# Substitutions in a minibinder against general odorant-binding protein 99b-like

The target is general odorant-binding protein 99b-like, from Culicinae.

Target sequence: MLRTIKFLTLLWFFGTAFDIPVEAGEILNHLINSCSQGLAVTEELAERYRRIDFPDDPTTKCVLRCMALTLGVYDDKNGIHMGNTWLMFRGERTSPADEKEFAEQHYRCIERNLNRVARRDYCGRVYGTYLCYREEFQALVHKMRRLSGLV

Starting binder: MDEETRKVAAAIAHQLFGVAAELQLLLEESGGISDEDREEARRFAEQMEEFGENLLERYEKRRS

Modelled complex:
């Protein structure tokens, strides 16, 4: 039964896979490229983004806002979507206690970082939030790239 | 959420499904991968599928 489900999934992807190769690195690049359009992103900044290096500058903050919106982990009205960030970053953690600790730790960091950021400065608010997830985001991307290398 | 962002989100979700499918195909092979790496790849594939499904469900619901 589980093998049958995986087999049907593979047939679906093989029917389209030769047209669109799938790599973990391409996911991040696709997101970055999509969110860089219409912003003053230099090639130097784009190269930094590919290294998961997002400097404290006005353009970068708005690129990050677009990325967070696109991934469904943020919106301007409600801010960070804690449950969706858990789904993105939980890794091997599965217990309700781990989820609660994750939420409490990140909420405290976010509150601290956003204390000095204007409420309508959405890009700046996303940046302050991102700083609370920076290491986890880097770890997620590195894990994705490492596991894709096993293939 | 505008339509352009929704389209990109759907594309990202499908890319995540593709990564998960490639990792599952790897798990069908024998040899060359430690048990630790195999289990890690399995859990990661499940995580990526769950996140992608959640992402699609959120944006598809907003259209209805």
């Amino acid at each position: 039964m589980l093998r049958t489900i995986k087999f049907l999934t593979l047939l679906w992807f093989f029917g389209t896979a030769f047209d669109i190769p799938v790599e973990a690195g391409e996911i991040l690049n696709h997101l970055i490229n999509s969110c860089s359009q219409g912003l003053a992103v230099t090639e130097e900044l784009a190269e930094r983004y590919r290294r998961i290096d997002f400097p404290d500058d006005p353009t970068t903050k708005c690129v990050l806002r677009c990325m967070a919106l696109t991934l469904g982990v943020y919106d301007d009205k409600n801010g960070i979507h804690m449950g969706n960030t858990w789904l993105m970053f939980r890794g091997e953690r599965t217990s309700p206690a781990d989820e609660k600790e994750f939420a409490e730790q990140h909420y405290r960091c976010i509150e601290r970082n956003l204390n000095r950021v204007a409420r309508r400065d959405y890009c700046g608010r996303v940046y302050g939030t991102y700083l609370c997830y920076r290491e986890e985001f880097q770890a997620l991307v590195h894990k994705m790239r490492r596991l894709s290398g096993l293939v | 959420m505008d339509e352009e962002t929704r389209k990109v989100a759907a594309a990202i979700a499908h890319q995540l499904f593709g990564v998960a499918a490639e990792l599952q195909l790897l798990l069908e092979e024998s040899g060359g991968i430690s048990d630790e790496d195999r289990e890690e790849a399995r859990r990661f594939a499940e995580q990526m599928e769950e996140f992608g499904e959640n992402l699609l469900e959120r944006y598809e619901k907003r259209r209805s």

Every structure and binding outcome here comes from computation, not from measurement.

Step 1. With the starting binder as the reference, what does F44→M do? It brings a large predicted loss. On the binder's second helix, methionine meets the same target residues as phenylalanine: L140, K143, M144 and L147. Those contacts alone do not explain the loss, though the broad, rigid ring probably fills this mostly hydrophobic patch better.

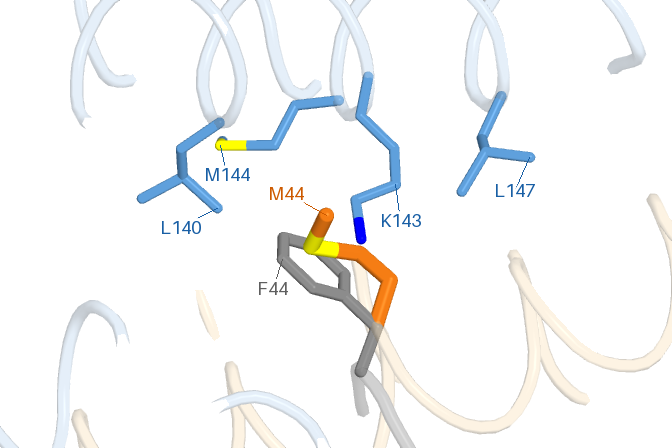
F44→M beside target L140, K143, M144 and L147, with the old side chain gray, the new one orange and the target's residues blue. The close-ups each come from a single predicted structure, whose polar contacts are dashed; a bond that most other predictions lack is treated as absent in the text.

Step 2. How does A9→I/L25→D/N54→S fare? It underperforms badly in silico, and the binder shifts position. On the first helix, I9 loosens the contact with target T70, while position 25 still has no steady partner. On the second, S54 trades packing against target L87 for a hydrogen bond to N84. No single substitution can be blamed.

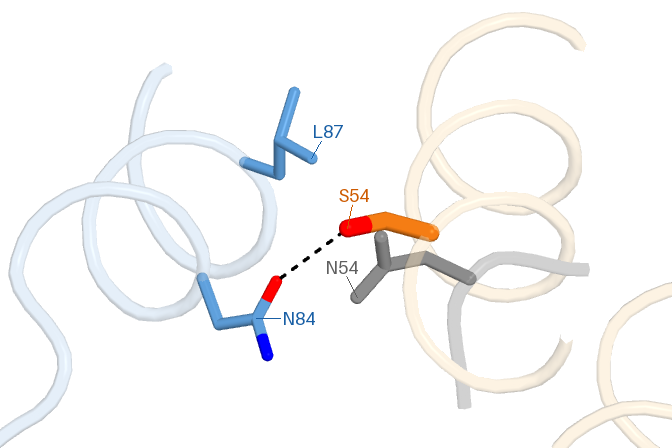
N54→S with target N84 and L87.

Step 3. What follows from R58→Y? A large predicted gain makes this the new reference. Late in the second helix, tyrosine still rests against target G72 but gives up arginine's hydrogen bond to its backbone. Elsewhere, binder V19 reaches target V22, and binder N54 hydrogen-bonds to target N84. The stiffer ring may seat the helix better against the target's loop.

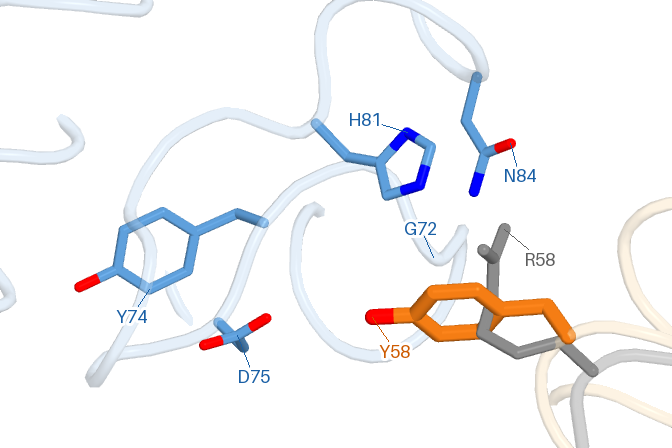
R58→Y among target G72, Y74, D75, H81 and N84.

Step 4. How does N54→W compare with the reference? It is predicted to destabilize the complex severely, and no reliable binding arrangement emerges. Asparagine hydrogen-bonds to target N84 and lies against L87; the much bulkier tryptophan probably fits awkwardly there.

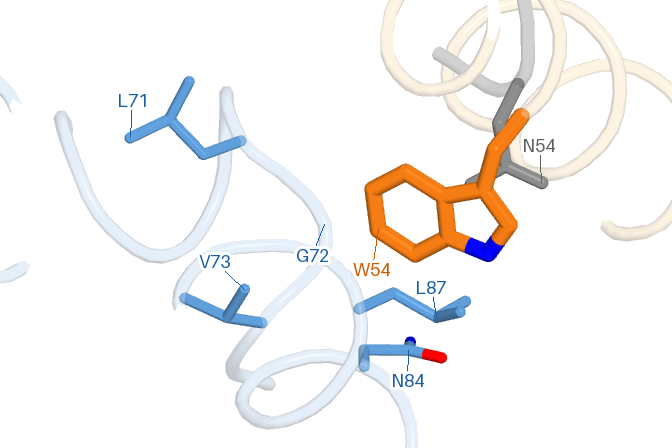
N54→W near target G72, N84 and L87.

Step 5. What comes of L23→Q/F44→N/F51→D? The predicted loss is large, and the binder can no longer be placed with confidence. In the reference, binder L23 and F44 share the patch around target L147, while binder F51 covers target L71, L87 and M88. Polar or charged replacements likely suit these greasy surfaces poorly.

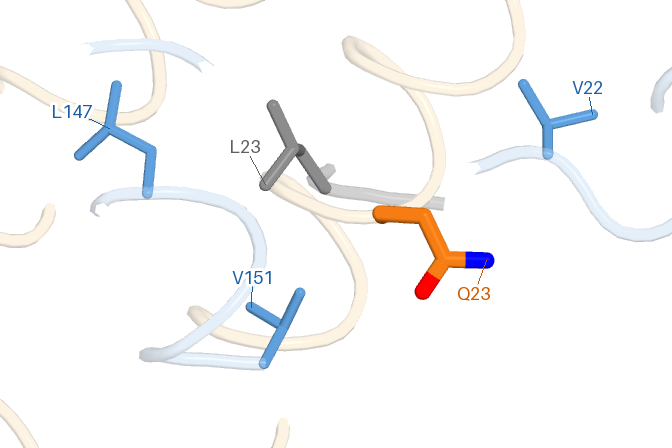
L23→Q, laid onto the earlier design's pose, with target V22, L147 and V151.

Step 6. What is the effect of Q47→H/L55→E/Y59→W? The design underperforms by a wide margin in silico. H47 keeps the hydrogen bonds to the backbone of target L87 and M88, but E55 only grazes target L71, where leucine packs. W59 exchanges a backbone hydrogen bond at target L69 for broader packing, and the binder shifts. Charge at a hydrophobic contact is one possible cause.

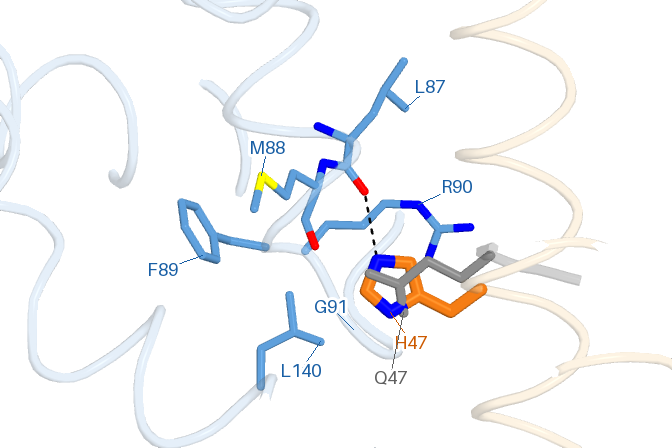
Q47→H beside target L87, M88, R90 and G91.

Step 7. Where does Q47→E/E53→L/L55→V leave the design? It suffers a large predicted loss. E47 forms a salt bridge with target K143 but loses glutamine's backbone hydrogen bonds, which a carboxylate cannot donate. The shorter V55 hardly reaches target L71, and position 53 stays peripheral. The new charge pair apparently cannot cover these costs.

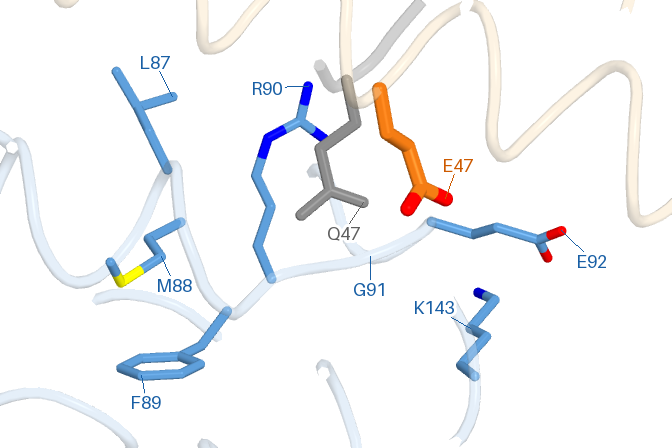
Q47→E with target L87, M88, G91 and K143.

Step 8. What does T5→Q do? The prediction is essentially unchanged, and the reference keeps threonine. Near the start of the first helix, glutamine retains the contact with target T70 and adds L69, so touching more residues need not help.

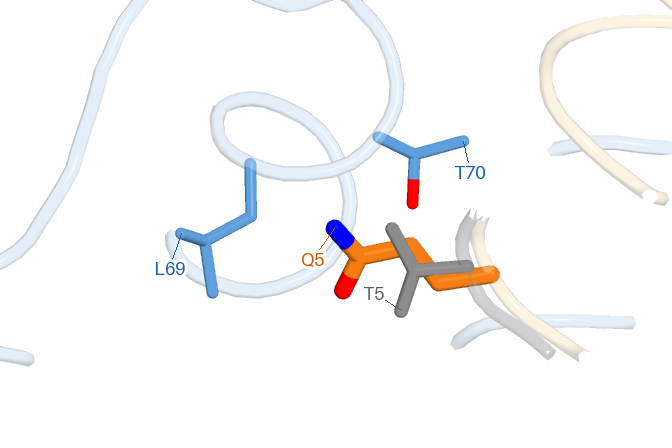
T5→Q next to target L69 and T70.

Step 9. How does Q15→M fare? It comes out about level in silico and is not kept. This first-helix position loses its hydrogen bond to target H30 but extends its packing from target I27 to V22, E26 and H30. The two effects may cancel.

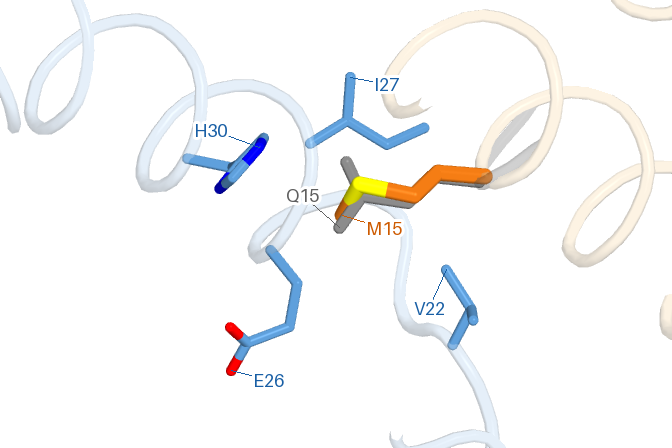
Q15→M among target V22, E26, I27 and H30.

Step 10. What follows from T5→V/M48→F/F51→H? Together they are predicted to destabilize the complex greatly. Position 5 moves from target T70 to L69, and F48 settles against target A24 and M144. H51 holds target M88 but lets go of L71 and L87. Its smaller, more polar ring is a plausible cause, though it is not tested alone.

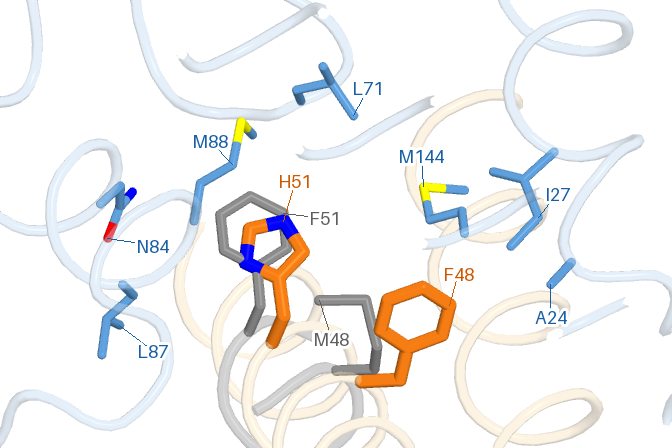
M48→F/F51→H with target A24, L71, L87, M88 and M144.

Step 11. How does L23→K/E40→G/E57→N compare with the reference? It underperforms heavily in silico, with no dependable placement on the target. Lysine puts charge where leucine meets target L147, while glycine removes the salt bridge to target R146 and may weaken the second helix. Either seems a likelier cause than position 57, which has no steady partner in the reference.

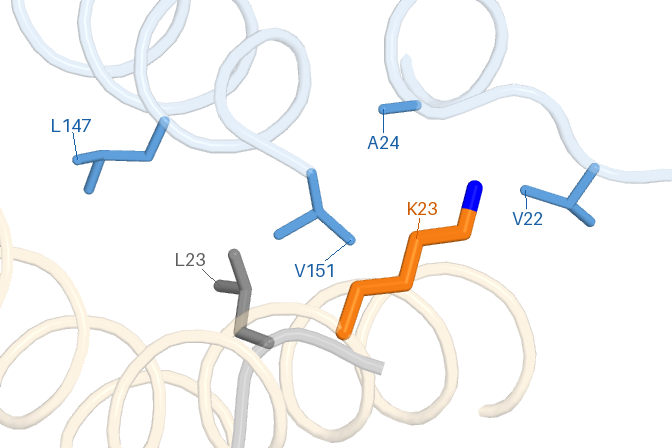
L23→K near target V22, A24, L147 and V151.

Step 12. What is the effect of N54→A? There is no clear predicted change, so asparagine stays. Alanine loses the hydrogen bond to target N84 and only brushes L87. Those contacts therefore look dispensable, which suggests that tryptophan's trouble in step 4 is its bulk.

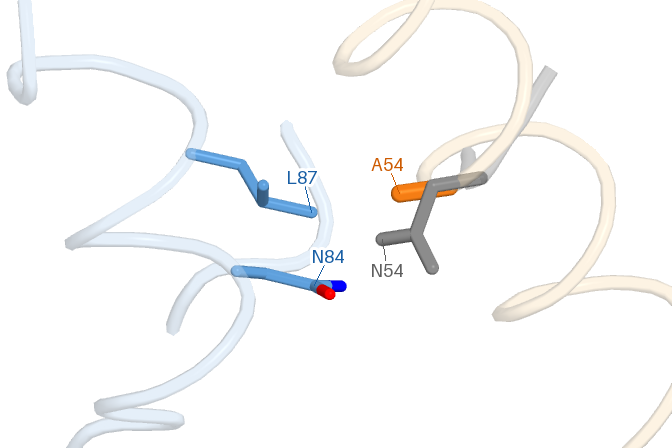
N54→A beside target N84 and L87.

Step 13. What comes of A11→E/Q15→M/R43→E? The design outperforms the reference in silico and replaces it. E11 hydrogen-bonds to target H30, which alanine scarcely reaches, while M15 lies across target V22, I27 and H30. E11 may thus supply the bond that methionine forfeits in step 9. On the second helix, E43 sits near the like charge of target E92, normally a liability, so the credit belongs only to the set.

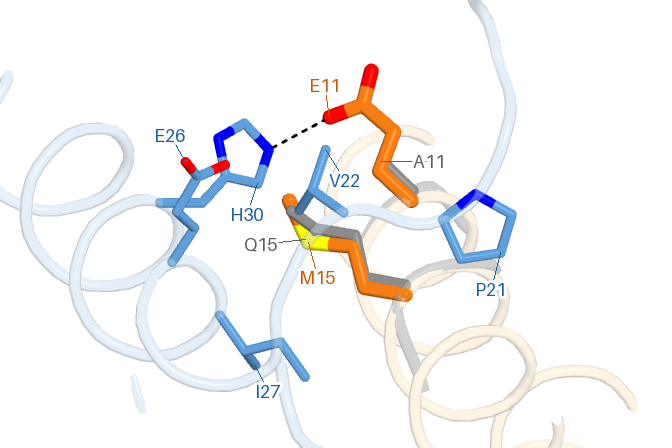
A11→E/Q15→M with target V22, I27 and H30.

Step 14. Where does M15→F/L16→F/E46→I leave the design? The result is a large predicted loss. F15 swaps target V22 for P21, F16 loses leucine's firm contact with target I27, and position 46 remains uninvolved. Binder Q47 and F51 also lose contacts, with target L87 and L71 respectively, suggesting that the added rings disturb the neighboring helix's fit.

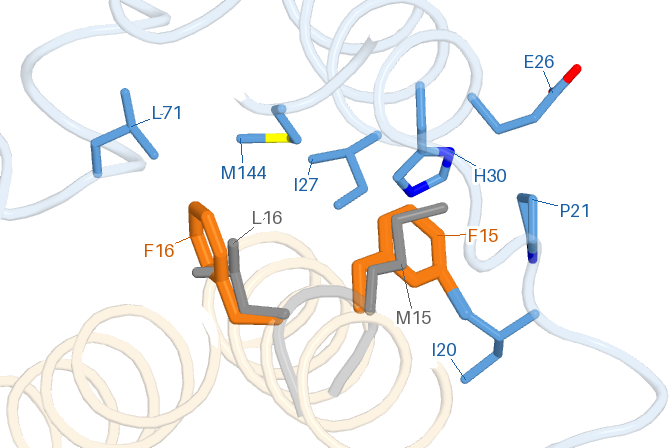
M15→F/L16→F among target P21, I27, H30, L71 and M144.

Step 15. What does V8→K/A9→G/L26→N do? It roughly ties with the reference in silico and is not adopted. K8 gains a hydrogen bond to the backbone of target S34, but positions 8 and 9 both stop packing against target T70. N26 keeps target V151 and loses L150. These outer stretches of the first helix appear fairly forgiving.

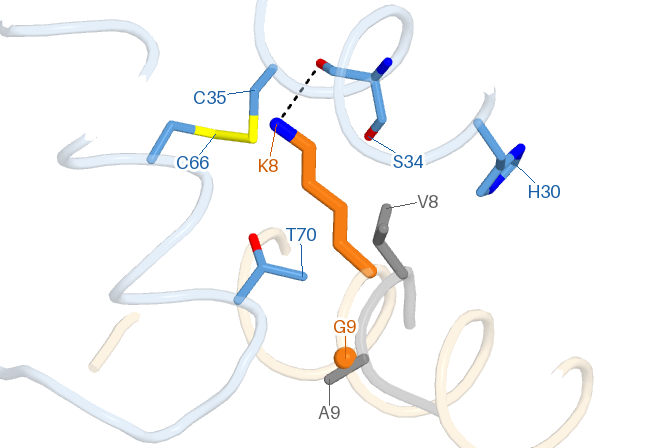
V8→K/A9→G near target H30, S34 and T70.

Step 16. How does F51→Y fare? Predicted stability is about the same, and phenylalanine stays. Tyrosine preserves the packing against target L87 and M88, and hydrogen-bonds to the backbone of L71 instead of packing against that residue. The hydroxyl is probably tolerated because it finds a partner while the six-membered ring remains.

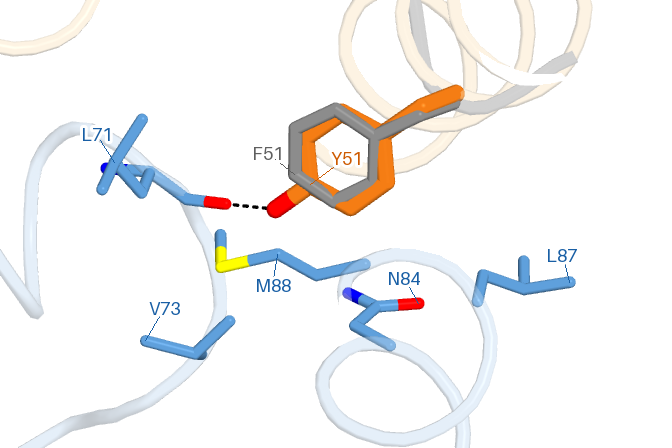
F51→Y beside target L71, L87 and M88.

Step 17. What follows from L25→K/L26→I/N54→W? The set is predicted to destabilize the complex. K25 has no lasting contact, and I26 keeps target V151 but loses L150. This time W54 finds a place against target G72, N84 and L87, without asparagine's hydrogen bond. Binder A9 and E40 lose packing elsewhere, perhaps a price of fitting the ring, though the substitutions cannot be separated.

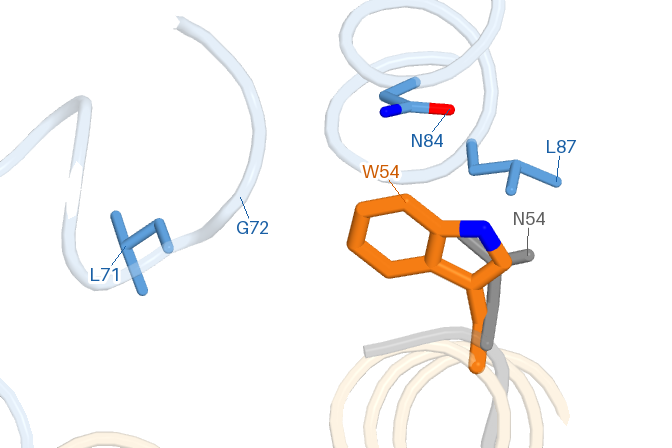
N54→W with target L71, G72, N84 and L87.

Step 18. What is the effect of E49→R/E50→D/F51→D? The predicted loss is large, with no trustworthy bound structure. In the reference, binder E49 merely skims target K6, while binder E50 forms a salt bridge with target R90 that a shorter aspartate may struggle to keep. As in step 5, D51 substitutes charge for the ring against target L71, L87 and M88, a likely contributor.

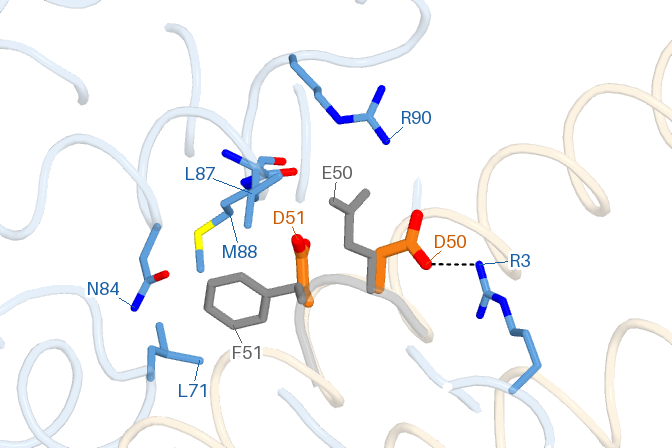
E50→D/F51→D among target L71, L87, M88 and R90.

The best design overall carries A11→E/Q15→M/R43→E/R58→Y, from steps 3 and 13. It far outperforms the starting binder in silico, and its interface is predicted with confidence.

Final binder: MDEETRKVAAEIAHMLFGVAAELQLLLEESGGISDEDREEAREFAEQMEEFGENLLEYYEKRRS

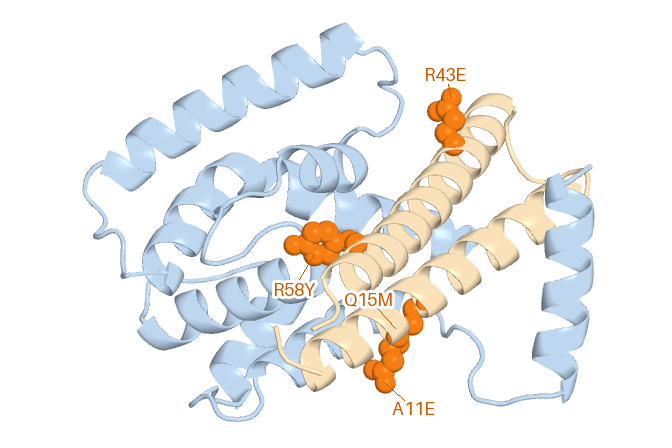
The whole final complex, with the target pale blue, the binder pale orange and the side chains that differ from the start as orange spheres.

For this target, the predictions favor a hydrophobic center built on aromatic side chains. Binder position 44 prefers phenylalanine to methionine against target L140, K143, M144 and L147. Position 51 takes phenylalanine or tyrosine against target L87 and M88, and tyrosine at 58, beside target G72, gives the only gain traced to a single substitution.

Evidence from combined substitutions is less direct. It supports keeping binder leucines 16, 23 and 55 against target I27, L147 and L71, respectively. It also favors polar side chains with matched partners: glutamine at 47 for the backbone of target L87 and M88, glutamates at 40 and 50 for target R146 and R90, and glutamate at 11 for target H30, with methionine at 15 packing alongside.

Binder positions 5, 8, 9 and 26 tolerate some change, and 54 accepts alanine. The predictions argue against tryptophan at 54, paired phenylalanines at 15 and 16, and charged or strongly polar replacements for the central hydrophobic residues.